# Fitting a minibinder to the helices of a TetR regulator

A phenylalanine sits partway along one helix of our target, a TetR family transcriptional regulator from Hyphomicrobiales, with leucines, a tyrosine and arginines for neighbors. That mix of greasy and charged side chains is the setting for a 75-residue minibinder. The structures and outcomes described here all come from computation, and none has been measured in a lab.

Target sequence: MARGASSREKILEAASDLAFRQGAAHLSLDAVAACAGVSKGGLLYNFPNKAALMKALVEKYLEDFRTRLEEATEGEDSNLPVRYLDLAVAKLERETPSSSGLLAALAEDPSLLAPVKEFNRTLLDRMKAGGGDVGAILVLFLVLEGMRAQNLFGTAILEPEERRLVLERVAEMIGAA

Starting binder: SNYLLFFFFLDADEIMILMMGSFANKVDKELGRQIDKLLLKYMETRDKDEAEKYKKQAEEVMDKAMEKKAELEAS

Predicted starting complex, target first:
């Protein structure tokens, strides 16, 4: 008995192939629908706009990436708060851009906020599960999510020295050197 | 690995490299692994010149994957 790919899966595979053949910036919903063998209406039923399609592609690529990495590591990351802090600091020190394709998707479709909340809850729960000072972990999470949100919306106001002072205090609270 | 949990920290370059890794992996598993390692280095460095170097290296690996795919389709 054959199991066919859903229209959603066919659309995502077509979008992936087109993005690499033509570049992600040139991705067209009409071209994706044609490549997937679905109507424009069928595509829009699954992905109301280009931003929603791009979000789903990134989620698919992240899941593929996670699967490949699990073959190499096999372990749990017991220092998730420290890794979260390190990655956040690295991005802040590289002067990351204030907007992204994800920001545009969120601005066009507020229903995408539910996946954001789900990811944030999952991340927090995993940090708490690693043990340590729960209060410090909650502070870490809110500080970094706040800085990330300000960067995403272009509303960051801390001077570089003030940002460093905050991050140093958070690092002390979670026991990082 | 818990890198899925950092989805909302990804900037446009990180998303591009992530997409390159998935594409390359479909063409040649080793090329995909090279791009995955470069993505990790890109995400972890605090030095923007090093980050740009890792990005360029990922683009070079992607070029190899695109050439290999074109050869497979032409045969």
């Amino acid at each position: 008995m054959a199991r066919g790919a859903s229209s959603r899966e066919k659309i995502l595979e077509a979008a992936s192939d087109l993005a690499f053949r033509q570049g992600a910036a040139h991705l067209s919903l009409d071209a994706v629908a044609a490549c997937a063998g679905v109507s424009k209406g069928g595509l829009l039923y699954n992905f109301p706009n280009k931003a929603a399609l791009m979000k789903a592609l990134v989620e698919k690529y992240l899941e593929d990436f996670r699967t490949r990495l699990e073959e190499a590591t096999e372990g749990e990351d017991s220092n998730l708060p420290v890794r979260y802090l390190d990655l956040a600091v690295a991005k802040l020190e590289r002067e990351t851009p204030s907007s992204s394709g994800l920001l545009a998707a969120l601005a066009e479709d507020p229903s995408l906020l539910a996946p954001v909340k789900e990811f944030n809850r999952t991340l927090l729960d995993r940090m708490k599960a690693g043990g340590g000072d729960v209060g410090a972990i909650l502070v870490l999470f809110l500080v970094l999510e706040g800085m990330r949100a300000q960067n995403l919306f272009g509303t960051a106001i801390l001077e570089p020295e003030e940002r460093r002072l905050v991050l140093e205090r958070v690092a002390e609270m979670i026991g990082a050197a | 690995s818990n890198y899925l949990l950092f989805f909302f920290f990804l900037d446009a370059d990180e998303i591009m490299i992530l997409m390159m890794g998935s594409f390359a992996n479909k063409v040649d598993k080793e090329l995909g692994r090279q791009i995955d390692k470069l993505l990790l280095k890109y995400m972890e460095t605090r030095d923007k010149d090093e980050a740009e170097k890792y990005k360029k290296q990922a683009e070079e690996v992607m070029d190899k994957a695109m050439e290999k795919k074109a050869e497979l389709e032409a045969s």

A script picks mutations in the binder, and each candidate is compared with the template, the best design up to that point. The first template is the starting binder, which the model cannot place on the target with confidence.

## Around the binder's helices and loops

What does L4I+R46E do? The predicted effect is about neutral. Reshaping a leucine in the first helix and reversing a charge in a loop leave the binder without a reliable position, so the template stays.

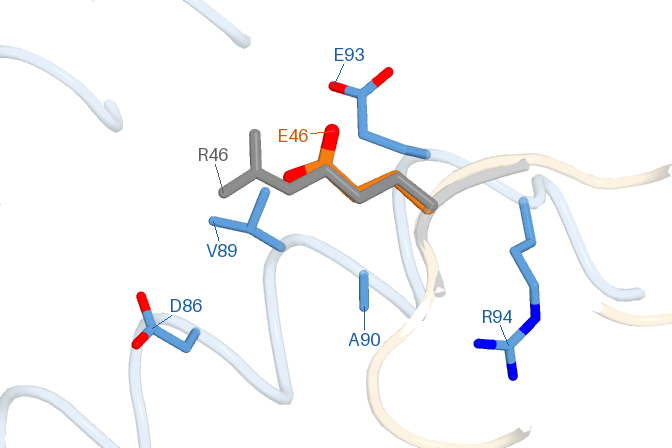
R46E near target E93 and R94, with the old side chain in gray, the new one in orange and target residues in blue. Throughout, dashed lines are the polar contacts of just the one model drawn; the text counts only contacts that most of the models share.

How about M43I+R46G? This candidate is about as likely to bind as the template, by the model, and is set aside. With a branched side chain in the third helix and a flexible glycine in the loop, the placement is still uncertain.

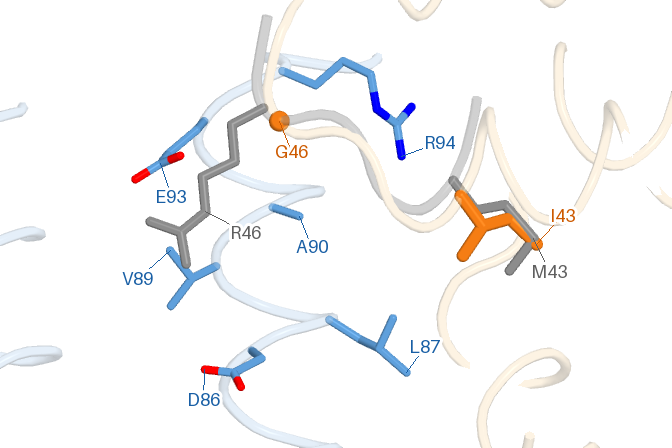
M43I+R46G with target L87, A90, E93 and R94.

What follows from N2H+N25H? The pair is computed to make little difference and is dropped. Histidines near the N-terminus and in the second helix give no dependable contacts to interpret.

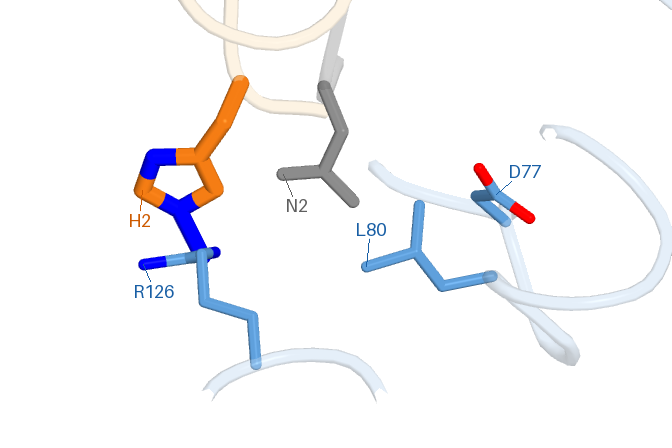
N2H with target D77, L80 and R126.

And G21E, in the second helix? Its predicted effect is negative, so the glycine remains. Neither design docks convincingly, which leaves the cost of the glutamate unexplained.

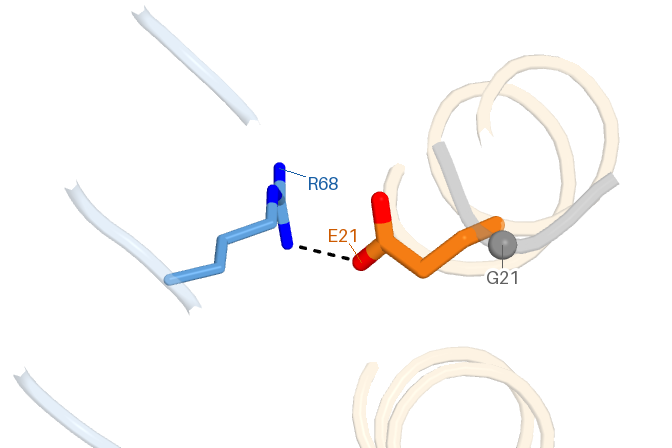
G21E beside target R68.

## The first helix

What happens with F6Y+F8A? The modelled interface improves greatly, and this candidate becomes the template. The binder now has a well-defined position. Its Y6 rests against target L69 and L87 and hydrogen-bonds to R83, while its A8 meets target F119 and makes a backbone hydrogen bond to R148.

Tyrosine suits a greasy patch with a polar rim, and alanine may fit where a ring is too bulky. Because the mutations arrive together, neither can claim the gain alone.

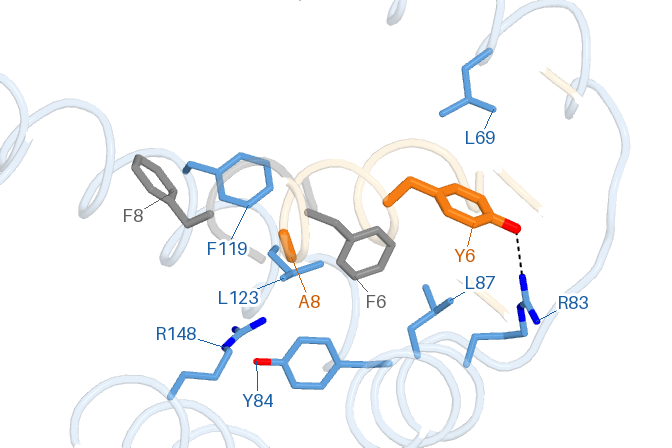
F6Y+F8A among target L69, R83, L87, F119 and R148.

How does L5Y fare? It makes the binder far less likely to bind, by the model, and is discarded. The tyrosine touches the same target residues as the leucine, L80, R83 and Y84, and binder F9 even gains a backbone hydrogen bond to target K91. The contacts do not account for the loss, though the ring may be too large for this spot.

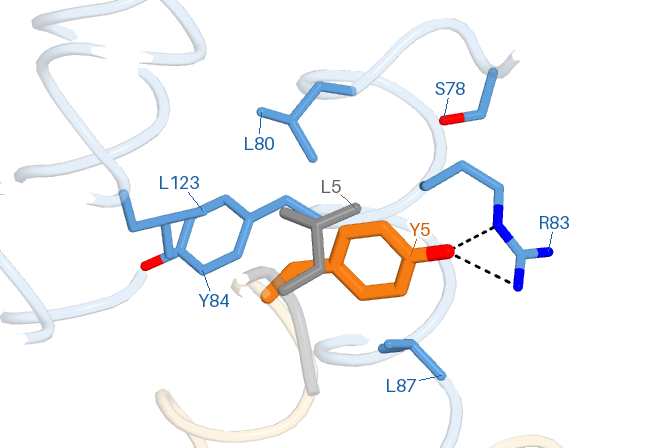
L5Y against target L80, R83 and Y84.

What about Y6Q? It is computed to be strongly unfavorable, so Y6 stays. The tyrosine's contacts with target L69, L87 and R83 give way to an uncertain placement of the whole binder. Glutamine can still form hydrogen bonds, which suggests that the missing ingredient is the ring's broad nonpolar face.

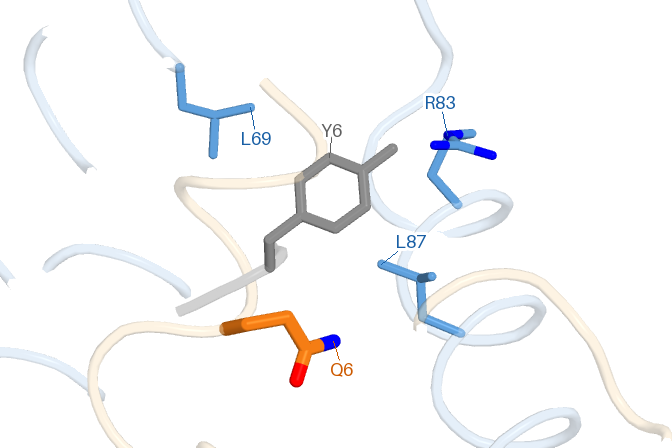
Y6Q laid onto the template's pose, with target L69, R83 and L87.

## Near target R68 and the neighboring helices

What is the effect of G21A? The modelled interface improves, and the alanine is carried forward. Both residues only graze target R68, so there is no new contact to credit. Alanine favors helical structure more than glycine does and may steady the binder's second helix, without the length or charge of the glutamate tried earlier.

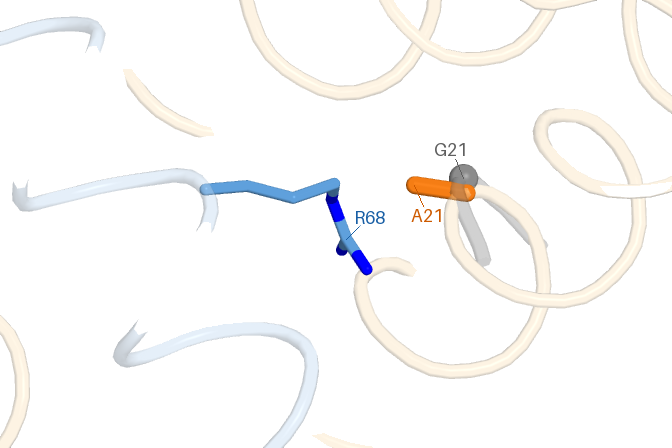
G21A beside target R68.

Where does L4E+M62F lead? The predicted effect is negative, and the template holds. Binder L4 lies against target F119 and R126, whereas the glutamate forms a salt bridge with R126 and loses F119. At binder position 62, either side chain meets target F20. The salt bridge may be poor compensation for lost nonpolar contact, but the new phenylalanine could also be responsible.

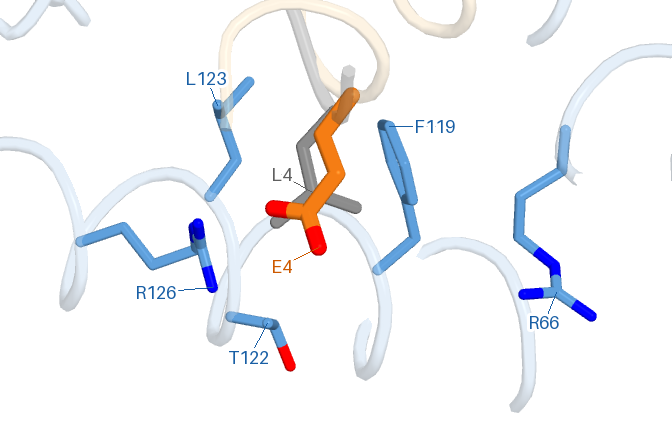
L4E with target F119 and R126.

Does L18I change anything? It is computed to be roughly neutral and is not adopted. Binder L18 contacts target Y61, L62 and F65, with a backbone hydrogen bond to R68. Isoleucine keeps only Y61 and F65, which hints that covering those rings is the main job here.

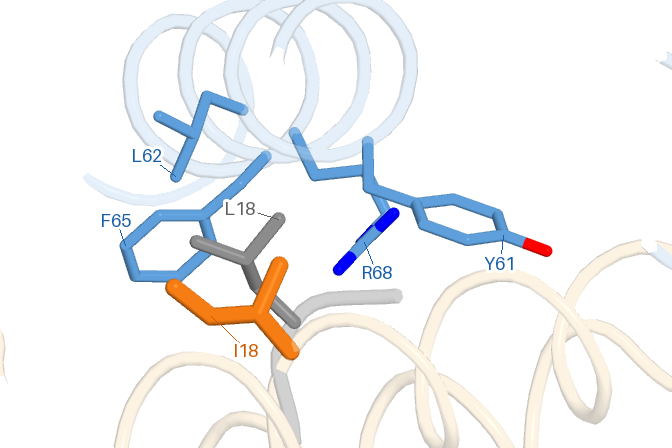
L18I among target Y61, L62, F65 and R68.

What comes of L5A+F23M? This candidate is more likely to bind, by the model, and takes over as the template. Binder A5 keeps target R83 and Y84 but lets go of L80. Binder M23 replaces the phenylalanine against target F20, and binder M66 now joins it there. Meanwhile, binder L4 loses target F119, and binder L18 loses its backbone bond to target R68.

A preference for less bulk at position 5 would agree with L5Y. The flexible methionine may equally help the binder settle around target F20, and this pair cannot separate the two ideas.

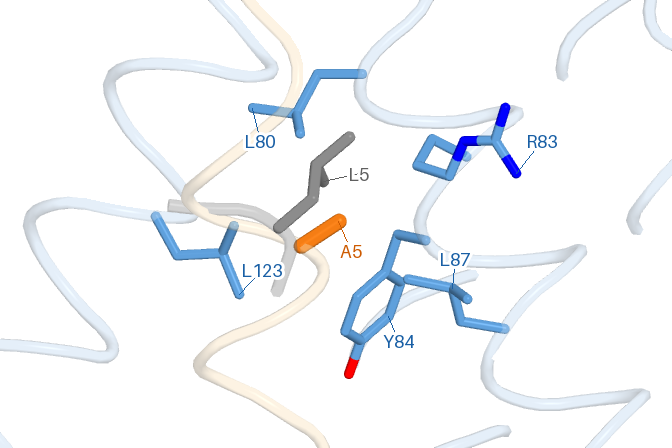
L5A with target L80, R83 and Y84.

How does S22W turn out? The modelled interface is about as good as before, so the serine stays. Binder S22 touches target Y61 and hydrogen-bonds to R68. Tryptophan spreads over target L12, E13, S16, K60, Y61 and D64, and hydrogen-bonds to D64 instead.

Elsewhere, binder L4 gains target F119 and T122, and binder L10 gains target L62. However, binder Y3 loses target L69 and E70, and binder Y6 also loses L69. The gains and losses appear to cancel.

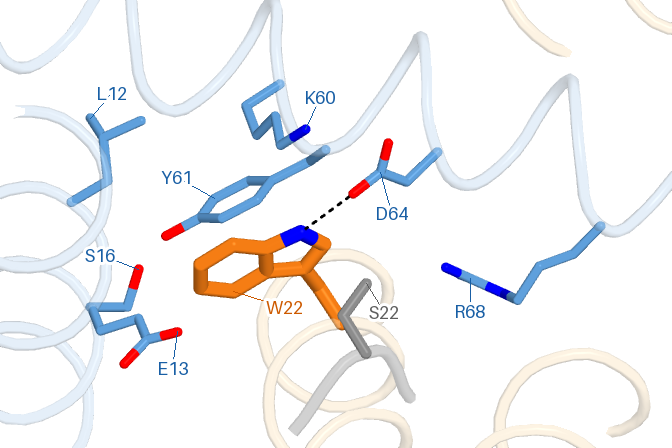
S22W with target E13, S16, K60, Y61, D64 and R68.

## Where charged and nonpolar surfaces meet

What does A8K+F9M bring? The pair is computed to be unfavorable and is left behind. Binder K8 keeps the alanine's contacts with target Y84, F119 and R148, and adds L123, a hydrogen bond to N120 and a salt bridge with E145. It also puts a positive charge close to R148. Binder M9 meets the same target residues as F9: Y84, L87, A88, K91 and R148.

Binder L4 gains contacts, while binder S22 loses its bond to target R68. Charge repulsion, crowding at position 8 or the missing ring at position 9 could each outweigh the additions.

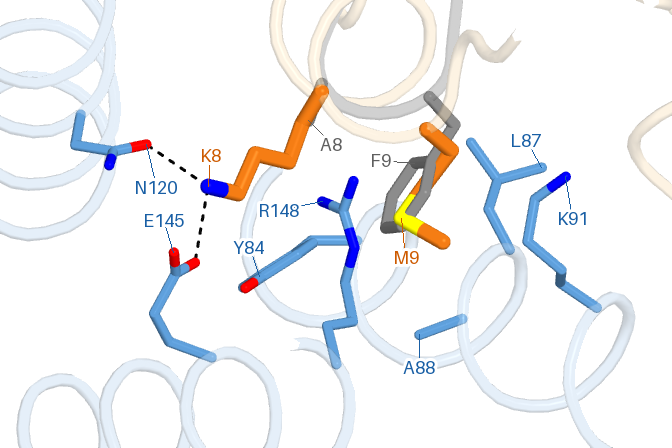
A8K+F9M among target Y84, L87, K91, N120, E145 and R148.

And D36N+M62R? The modelled interface deteriorates, leaving the template in place. Binder D36 forms a salt bridge with target R68, but neutral asparagine only brushes R68 and F65. Arginine at binder position 62 gives up the methionine's contact with target F20 and finds no lasting partner. Binder S22 also loses its bond to target R68, although binder L4 gains target F119 and T122. Both mutations remove a well-matched interaction, so either could explain the decline.

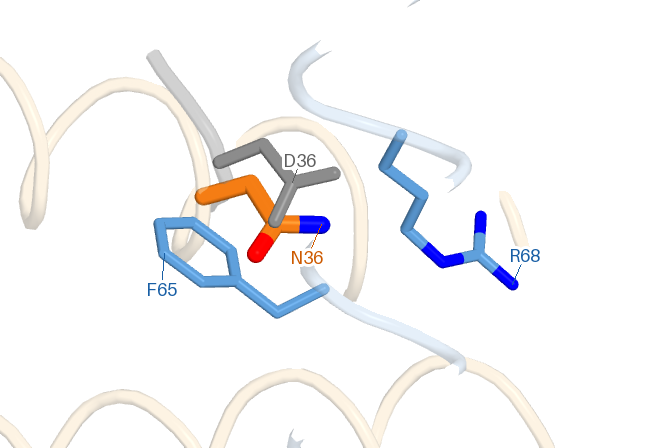
D36N beside target F65 and R68.

What happens with L10A+A21I? The predicted effect is strongly negative, and neither mutation is kept. In the template, binder L10 only skims target L62 and F65, and binder A21 only skims R68, yet the candidate can no longer be placed reliably. Such light contacts explain little. The leucine may support the binder's own fold, or the branched isoleucine may disturb a helix position that does well with alanine.

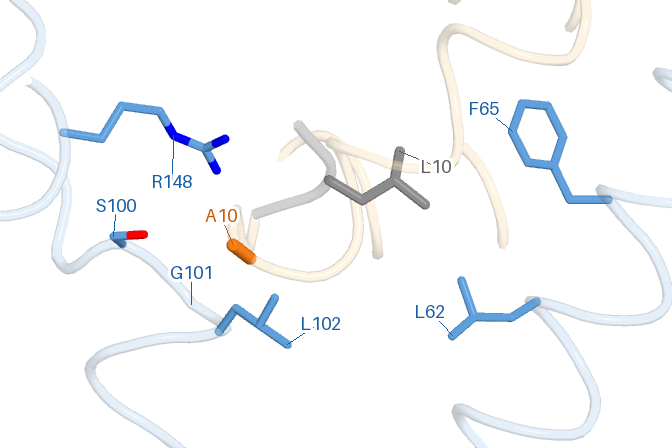
L10A laid onto the template's pose, with target L62, F65 and R148.

## Along the second and third helices

How does K26W+E44D compare? It is less likely to bind, by the model, and is passed over. Binder K26 forms a salt bridge with target E13, despite lying near the positive K60. Tryptophan lies against target E13, S16 and K60 but cannot pair charges. At binder position 44, the shorter aspartate preserves the salt bridge to target R83. The lost E13 pairing is a plausible cause, though aspartate is also a poorer helix former than glutamate.

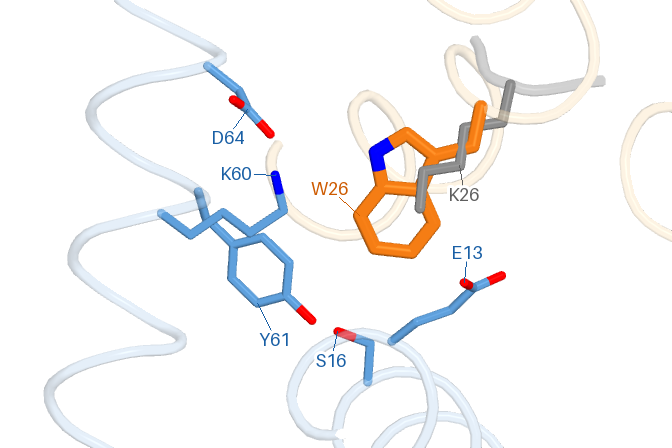
K26W with target E13, S16 and K60.

What about S22A+L39K? This pair is computed to be highly unfavorable, and the template stands. The binder loses its defined position, along with the contacts of S22 with target Y61 and R68 and of L39 with target F65. Alanine cannot make the serine's hydrogen bond, and lysine brings charge to a nonpolar contact. S22W gives up the same bond at no net cost, which casts suspicion on L39K, but tryptophan has compensating contacts that alanine would lack.

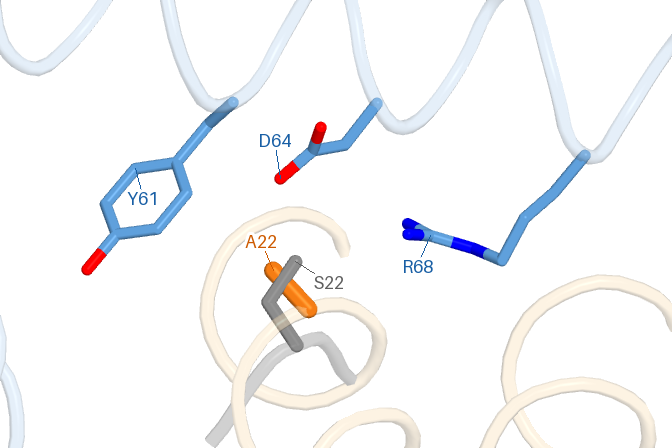
S22A with target Y61, D64 and R68.

What does L4M+D36P do? The modelled interface deteriorates sharply, so the candidate is dropped. Methionine at binder position 4 keeps target L123 and R126 and adds F119 and T122. Proline at binder position 36 trades the salt bridge to target R68 for glancing contact with R68 and A72.

Binder L18 loses target Y61, binder S22 loses its bond to target R68, and binder L39 loses target F65. New contacts from binder Y6, L18 and M20 accompany those losses. Proline may distort the third helix as well as remove its charge, though it is not tested alone.

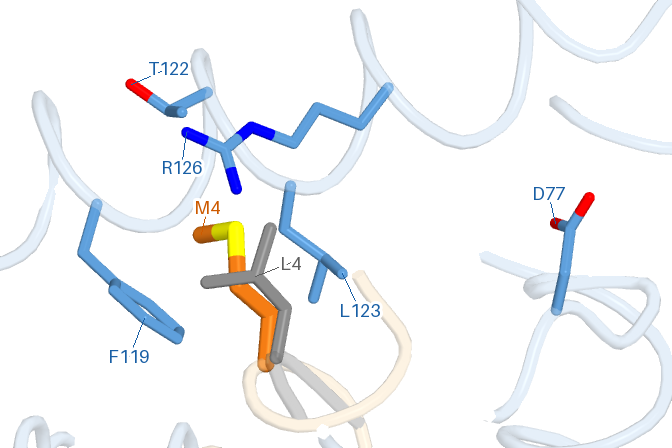
L4M with target F119, T122, L123 and R126.

## What this target wants

The best design overall combines F6Y+F8A, G21A and L5A+F23M. It has a confident modelled interface and is far more likely to bind than the starting binder, by the model.

Final binder: SNYLAYFAFLDADEIMILMMASMANKVDKELGRQIDKLLLKYMETRDKDEAEKYKKQAEEVMDKAMEKKAELEAS

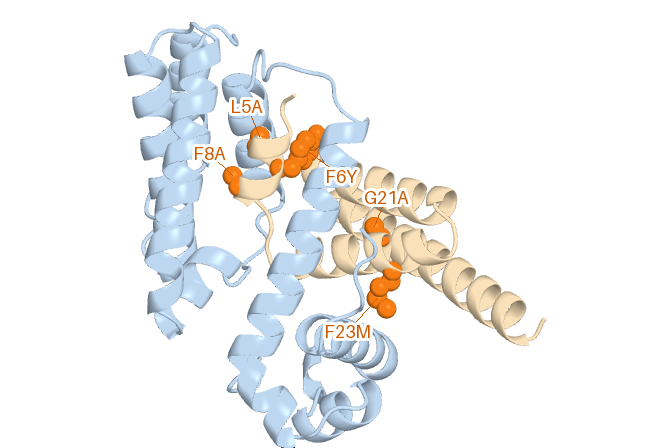
The final complex, with the target in pale blue, the binder in pale orange and side chains that differ from the start as orange spheres.

The predictions favor a first helix that mixes aromatic rings with small side chains. The clearest case for a ring is binder Y6, against target L69 and L87, even though its hydrogen bond to R83 is absent from the final model. Binder F7 covers target L62, F65, R66 and F119, and binder F9 lies along target Y84 through K91. Alanine suits binder positions 5, 8 and 21, although only G21A shows a benefit in isolation.

Beyond that helix, the favored design puts nonpolar side chains on the target's rings: leucine or isoleucine at binder position 18 for Y61 and F65, binder L39 for F65, and methionines at binder positions 23, 62 and 66 for F20. Complementary charges surround them, with binder D36 pairing with target R68, K26 with target E13, E44 with target R83, and D11 and E14 with target K91.

The predictions argue against tyrosine at binder position 5, glutamine at 6 and glutamate at 21. With less certainty, since the evidence comes from paired mutations, they also discourage putting charges on nonpolar contacts, removing the salt bridges to target R68 and E13, and placing proline in the third helix. Extra contacts alone are a poor guide to predicted binding, and the model prefers side chains whose size and charge suit their neighbors.